# Reshaping a nanobody against a DNA alkylation repair protein

Let's begin with the surface our nanobody covers. The target is a DNA alkylation repair protein, and the site is a broad, mostly helical face, where arginines and lysines lie among exposed tryptophans and other hydrophobic side chains. All the structures and binding effects we will see are estimates from computation, and it would take experiments to confirm them.

Here is the target: MNYQDIINKLESLSNPKNIKGMARFGITPKSKILGISIYNLRKIAKEIKKSSSVKTSEDLHAIAKKLWSSNIHEARILASFIEDPTKVTEKQLDQWVKDFDSWDIVDLVSELIAHTPHVIKKINEWANYEEPARNATQSVAGGEFVKRSAFSLIAELAWWDKKMTDKEFIDFFPLIKKAATDERNYVKKSVNWAIRNIGKRNKNLNKKAIKLSREIQKIDSKSARWTAANALRELTSEKIQTRLK

And here is the starting nanobody: QVQLVESGGGLVQAGGSLRLSCAASRRTDDIYVMAWFRQAPGKEREFVAKIDFSRDSTTYGDSVKGRFTISRDNAEYLVYLQMDSLKPEDTAVYYCAASKRPYVLGFAEDFDYWGQGTQVTVSS

Residues are numbered sequentially along each chain, with no antibody numbering scheme. At the outset, the binder's CDR1 lies near target W159 and R243, CDR2 reaches target D107, W193 and R196, and CDR3 runs past target M22, S37 and Y39. Each step modifies the best design so far and is compared with it.

## 1. E109Y

We start in CDR3, where binder E109 hydrogen-bonds to target S37 and rests against S37 and Y39. The substitution E109Y turns this acid into an aromatic residue.

Predicted affinity is lower, so we keep the glutamate. The complex no longer settles into a reliable pose, which leaves no new contacts to inspect. Perhaps the carboxylate is a hydrogen-bond acceptor that tyrosine cannot replace here.

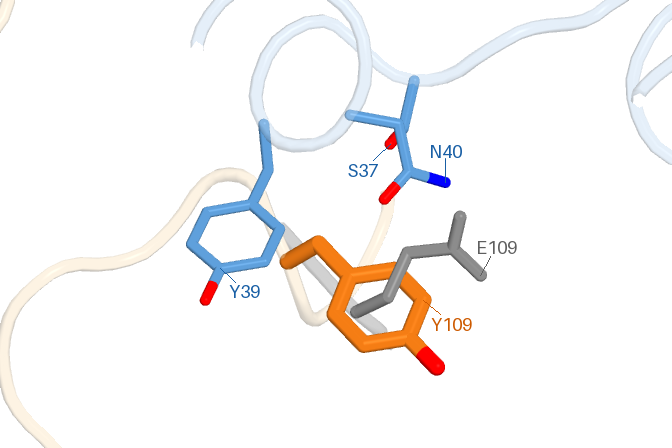
E109Y beside target S37, Y39 and N40, with the old side chain in gray, the new one in orange and target residues in blue. These views use one predicted model apiece and draw its polar contacts as dashes; the text counts only contacts that most of the models share.

## 2. E109T

Now E109T puts a short, polar side chain in place of the same glutamate, the partner of target S37 and Y39.

Again predicted affinity is lower, and E109 stays. This pose is also too uncertain to read. With a large and a small neutral replacement both falling short, the position may need glutamate's particular combination of reach and charge.

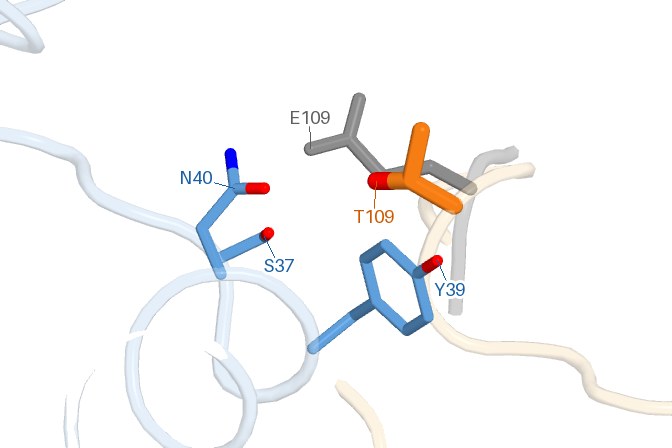
E109T with target S37, Y39 and N40.

## 3. F107M

Nearby in CDR3, binder F107 lies against target N18 and S37. F107M exchanges its rigid ring for a flexible hydrophobic chain.

This gives higher predicted affinity, and we carry M107 forward. The methionine retains both neighbours and also reaches target M22. Its flexibility probably lets it follow the surface more closely than a flat ring can.

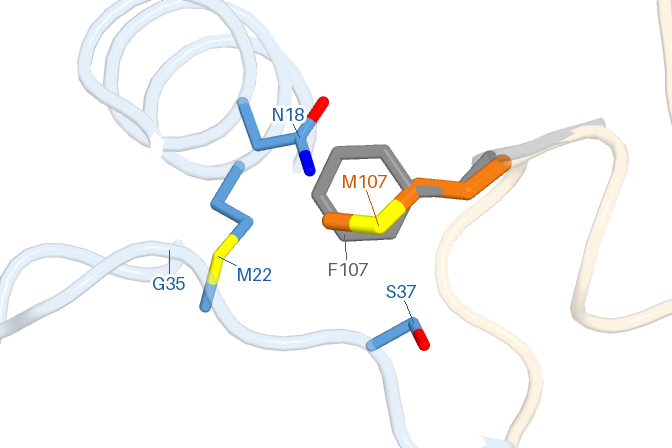
F107M among target N18, M22, G35 and S37.

## 4. D56L

Over in CDR2, binder D56 sits close to target E234, one negative charge beside another. D56L replaces it with a neutral, hydrophobic residue.

Predicted affinity comes out lower, and the aspartate remains. You might expect removing a repulsion to help, but no dependable pose emerges for this variant, so the contacts cannot tell us why it loses ground.

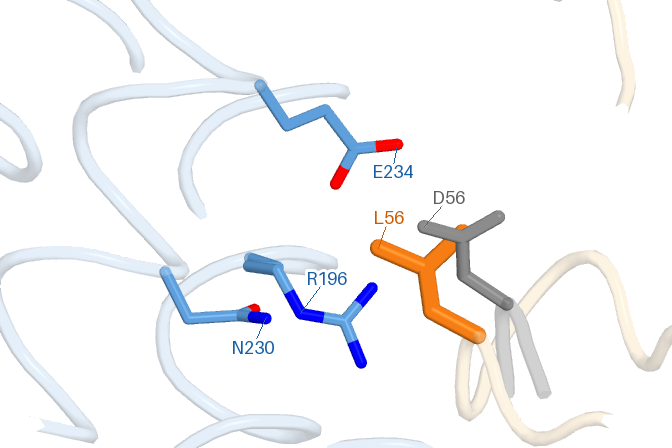
D56L with target R196, N230 and E234.

## 5. S54F

Binder S54, also in CDR2, touches target W159 and makes a backbone hydrogen bond with target W193. S54F introduces a much bulkier side chain.

Predicted affinity is essentially unchanged, and we keep the serine. The phenylalanine lies against both tryptophans, and a backbone hydrogen bond to target R196 appears. Elsewhere, target R243 trades a salt bridge with binder E76 for one with binder D29. The ring evidently fits in the model, but its gains may be offset by the rearrangement.

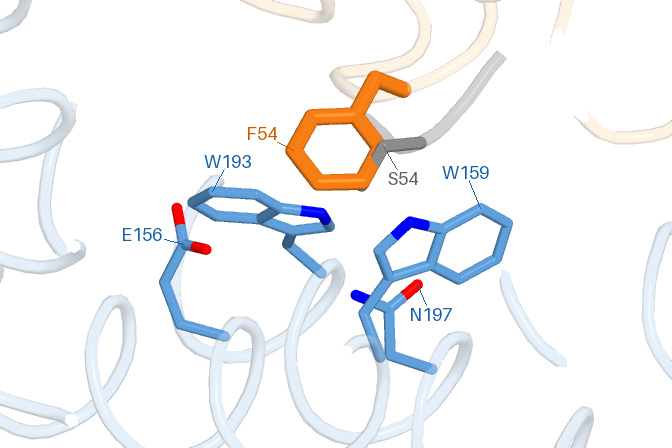
S54F near target E156, W159, W193 and N197.

## 6. K50S

Binder K50, at the base of CDR2, has no lasting contact with the target. K50S shortens it and removes its positive charge.

Here predicted affinity is higher, and S50 joins the best design so far. The serine only grazes target F25, but the whole pose moves. Binder F53 gains a backbone hydrogen bond to target R196, and binder R55 shifts from target W193 toward target W103. Binder S54 now rests on W193, giving up its backbone bond there and its contact with target W159. The benefit is probably indirect: losing a long, positive side chain may let the nanobody sit better on this basic surface.

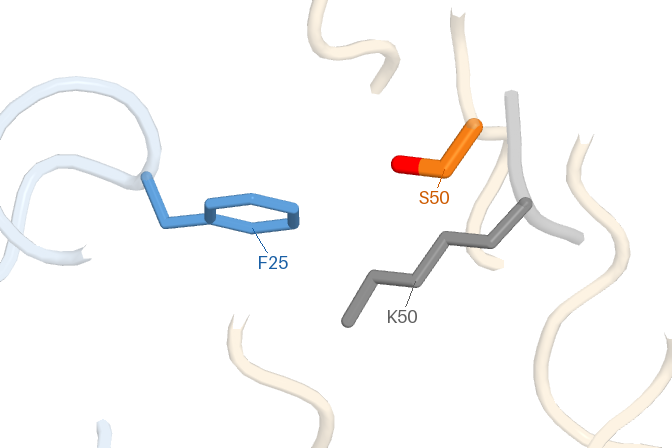
K50S with target F25.

## 7. R55S

Binder R55 forms a salt bridge with target D107 and lies against that residue and target W103, although the positive target R148 is close by. R55S cuts it back to serine.

Predicted affinity is far lower, so arginine stays. The serine touches only target K189, and binder D56 loses its backbone hydrogen bond to that lysine. The salt bridge and the long side chain's packing appear to be worth much more than any relief from R148.

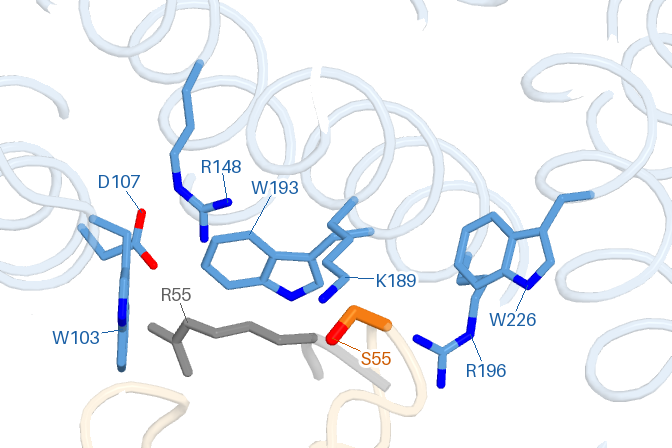
R55S with target W103, D107, R148, K189, W193, R196 and W226.

## 8. T28N

In CDR1, binder T28 makes no consistent contact with the target. T28N swaps one small polar residue for another.

Predicted affinity is about the same, and we retain threonine. The asparagine finds no steady partner either. Binder R55 picks up target W193 and binder M107 touches target M22, without a net benefit. Position 28 seems to contribute little to the interface.

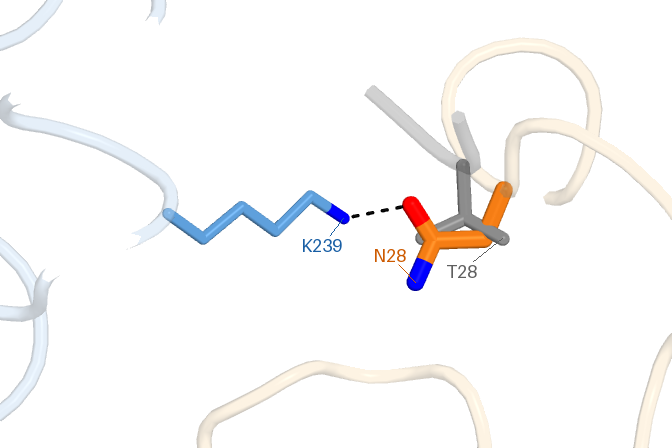
T28N with target K239.

## 9. Y103W

Back in CDR3, binder Y103 rests on target I38 and L108. Y103W enlarges its aromatic ring system.

The result is lower predicted affinity, and the substitution is dropped. Tryptophan touches the same residues as tyrosine, while other contacts appear, including binder L105 with target I27 and a salt bridge from binder D29 to target R243. Those contacts do not explain the decline. One possibility is that the larger ring is awkward to accommodate and finds no new partner in return.

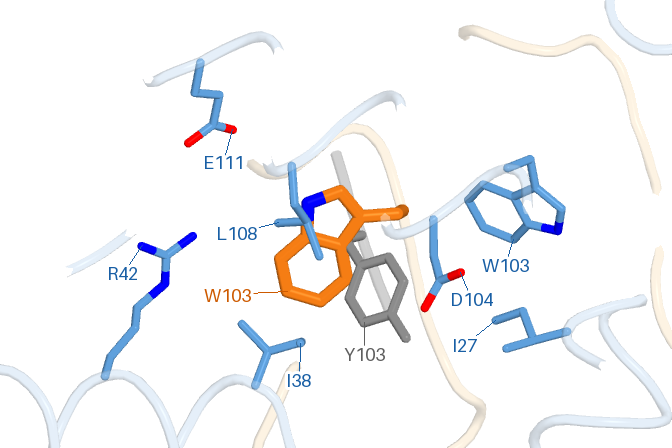
Binder Y103W among target I27, I38, R42, W103, D104, L108 and E111.

## 10. G106S

Binder G106, in the same loop, just brushes target F25. G106S gives this position a small side chain.

Predicted affinity is lower with serine, so glycine is kept. The serine does sit against F25, and binder S54 and R55 gain contacts with target W193, while binder D56 loses its backbone bond to target K189. More contact is not necessarily a better fit: glycine may allow a loop shape that serine strains.

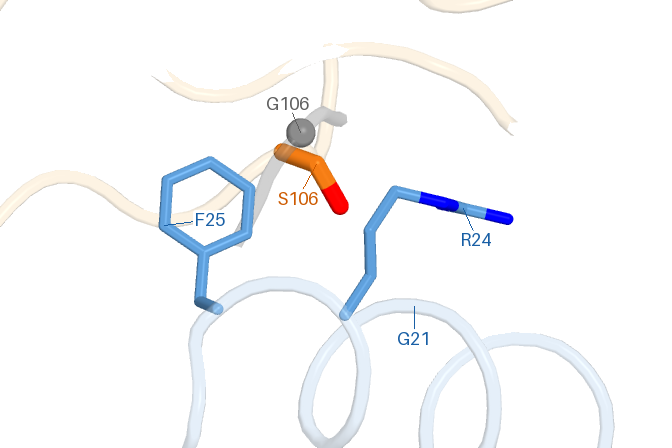
G106S beside target G21, R24 and F25.

## 11. F53W

Binder F53 meets the target through a backbone hydrogen bond with R196. F53W makes its side chain larger.

There is no appreciable change in predicted affinity, and F53 remains. The backbone bond persists, and binder D29 comes to rest against target R243. Since neither ring packs against the target, it makes sense that exchanging them matters little.

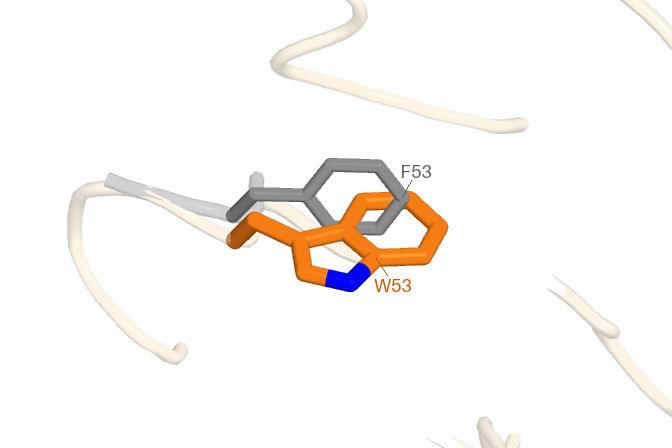
F53W, with no target residue near enough to be drawn.

## 12. Y103I

We return to binder Y103 and its neighbours, target I38 and L108. Y103I replaces the ring with a compact, branched hydrophobic group.

Predicted affinity is higher, and we adopt I103. Isoleucine keeps L108, leaves I38 and meets target W103 and D107. Binder S54 trades packing on target W193 for a hydrogen bond, binder R55 touches that tryptophan, and binder L105 reaches target I27, while binder F53 loses its bond to target R196. Taken with step 9, this suggests that less bulk here lets the loops settle more comfortably.

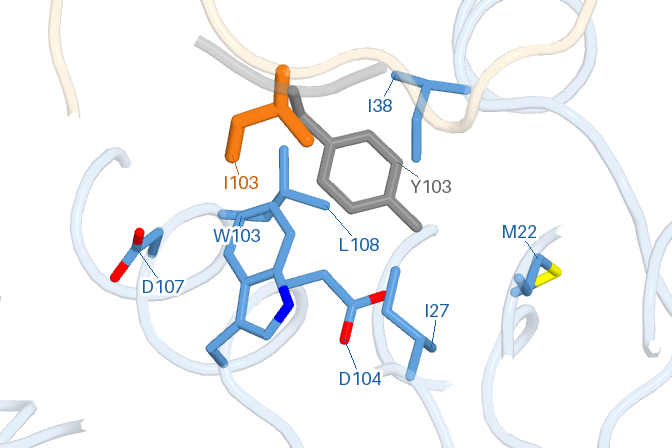
Binder Y103I among target M22, I27, I38, W103, D104, D107 and L108.

## 13. Y32D and D56L

This step makes two substitutions together, Y32D in CDR1 and D56L in CDR2. Binder Y32 lies against target W159 and hydrogen-bonds to it, while binder D56 now hydrogen-bonds to target N230.

The pair has higher predicted affinity, and both are carried forward. D32 has no stable target contact. L56 nestles against target R196, W226 and N230, with a backbone hydrogen bond to target K189. Binder F53 regains its bond to R196, and binder I103 leaves target W103, D107 and L108.

Leucine plausibly suits the tryptophan ring and the hydrocarbon stretch of the arginine. But remember that D56L alone lowered predicted affinity in step 4. Its effect may depend on Y32D or on the substitutions adopted since then, and we cannot credit either member of the pair separately.

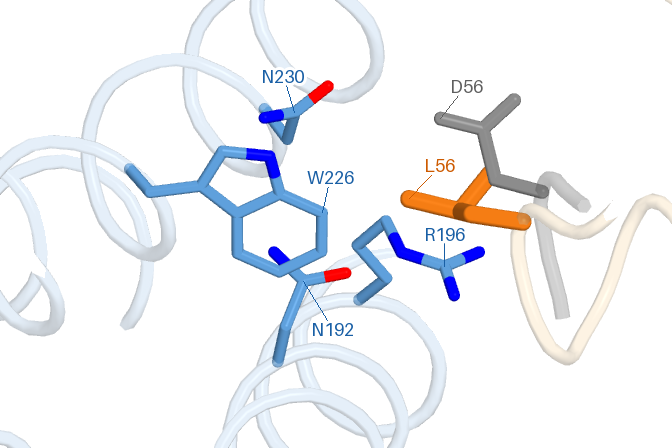
D56L with target N192, R196, W226 and N230.

## 14. L56F

Binder L56 now sits against target R196, W226 and N230, with its backbone bonded to target K189. L56F makes it aromatic.

Predicted affinity holds about level, and leucine stays. Phenylalanine keeps the same partners and the same backbone bond. In this background, the patch seems to accept either hydrophobic shape.

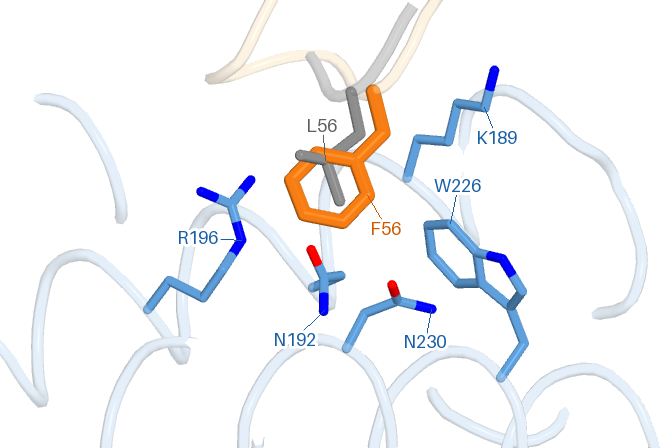
L56F with target K189, N192, R196, W226 and N230.

## 15. R55G

Binder R55 lies against target W103, D107 and W193, forming its salt bridge with D107 and still sitting near target R148. R55G removes the side chain entirely.

Predicted affinity is much lower, and we keep R55. Glycine makes no persistent contact, and neighbouring binder S54 loses its hydrogen bonds to target W193 and R196. New contacts, such as binder F53 with W193, do not compensate. As in step 7, the arginine looks like an anchor for CDR2.

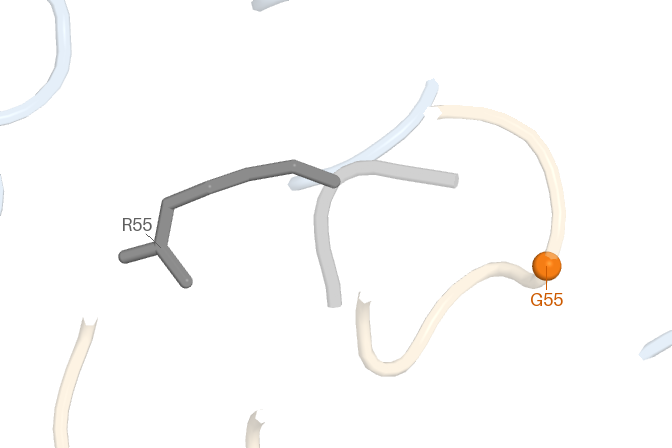
R55G, with the old binder laid onto the new pose and no target residue near enough to be drawn.

## What this target asks of a binder

The best design overall comes from step 13 and carries Y32D, K50S, D56L, Y103I and F107M. Its predicted affinity is far higher than that of the start, and its interface is modelled with confidence.

Here is its sequence: QVQLVESGGGLVQAGGSLRLSCAASRRTDDIDVMAWFRQAPGKEREFVASIDFSRLSTTYGDSVKGRFTISRDNAEYLVYLQMDSLKPEDTAVYYCAASKRPIVLGMAEDFDYWGQGTQVTVSS

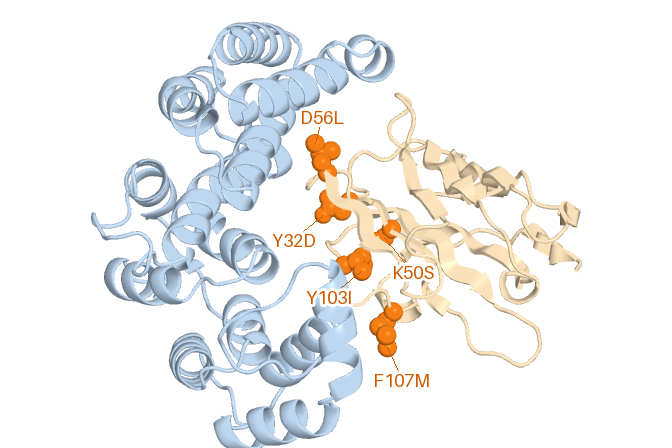
The final complex, with the target in pale blue, the binder in pale orange and the side chains that differ from the start as orange spheres.

Above all, the predictions favor arginine at binder position 55, paired with target D107 and lying against target W103 and W193. Beside it, serine suffices at 54, and leucine or phenylalanine at 56 covers target W226, though only in the later background, which includes D32. A small, neutral residue is preferred to lysine at 50.

In CDR3, they favor glutamate at 109, which ends up against target Y39 and hydrogen-bonded to target N40, along with glycine at 106. Isoleucine at 103 and methionine at 107 are preferred to the aromatics tried. Their benefit may be partly indirect, since in the final model I103 has moved to target F25 and M107 is not among the main contacts. Binder V104 and L105 cover the hydrophobic patch around target M22, I27 and I38, while binder D29 and D62 form salt bridges with target R243 and R24, though none of those binder positions was varied.

What the predictions discourage is shortening R55, replacing E109 with tyrosine or threonine, and adding bulk at 103 or 106. Larger rings at 53 and 54 bring no computed gain. On this surface, they favor well-placed charges and hydrophobic side chains of moderate size.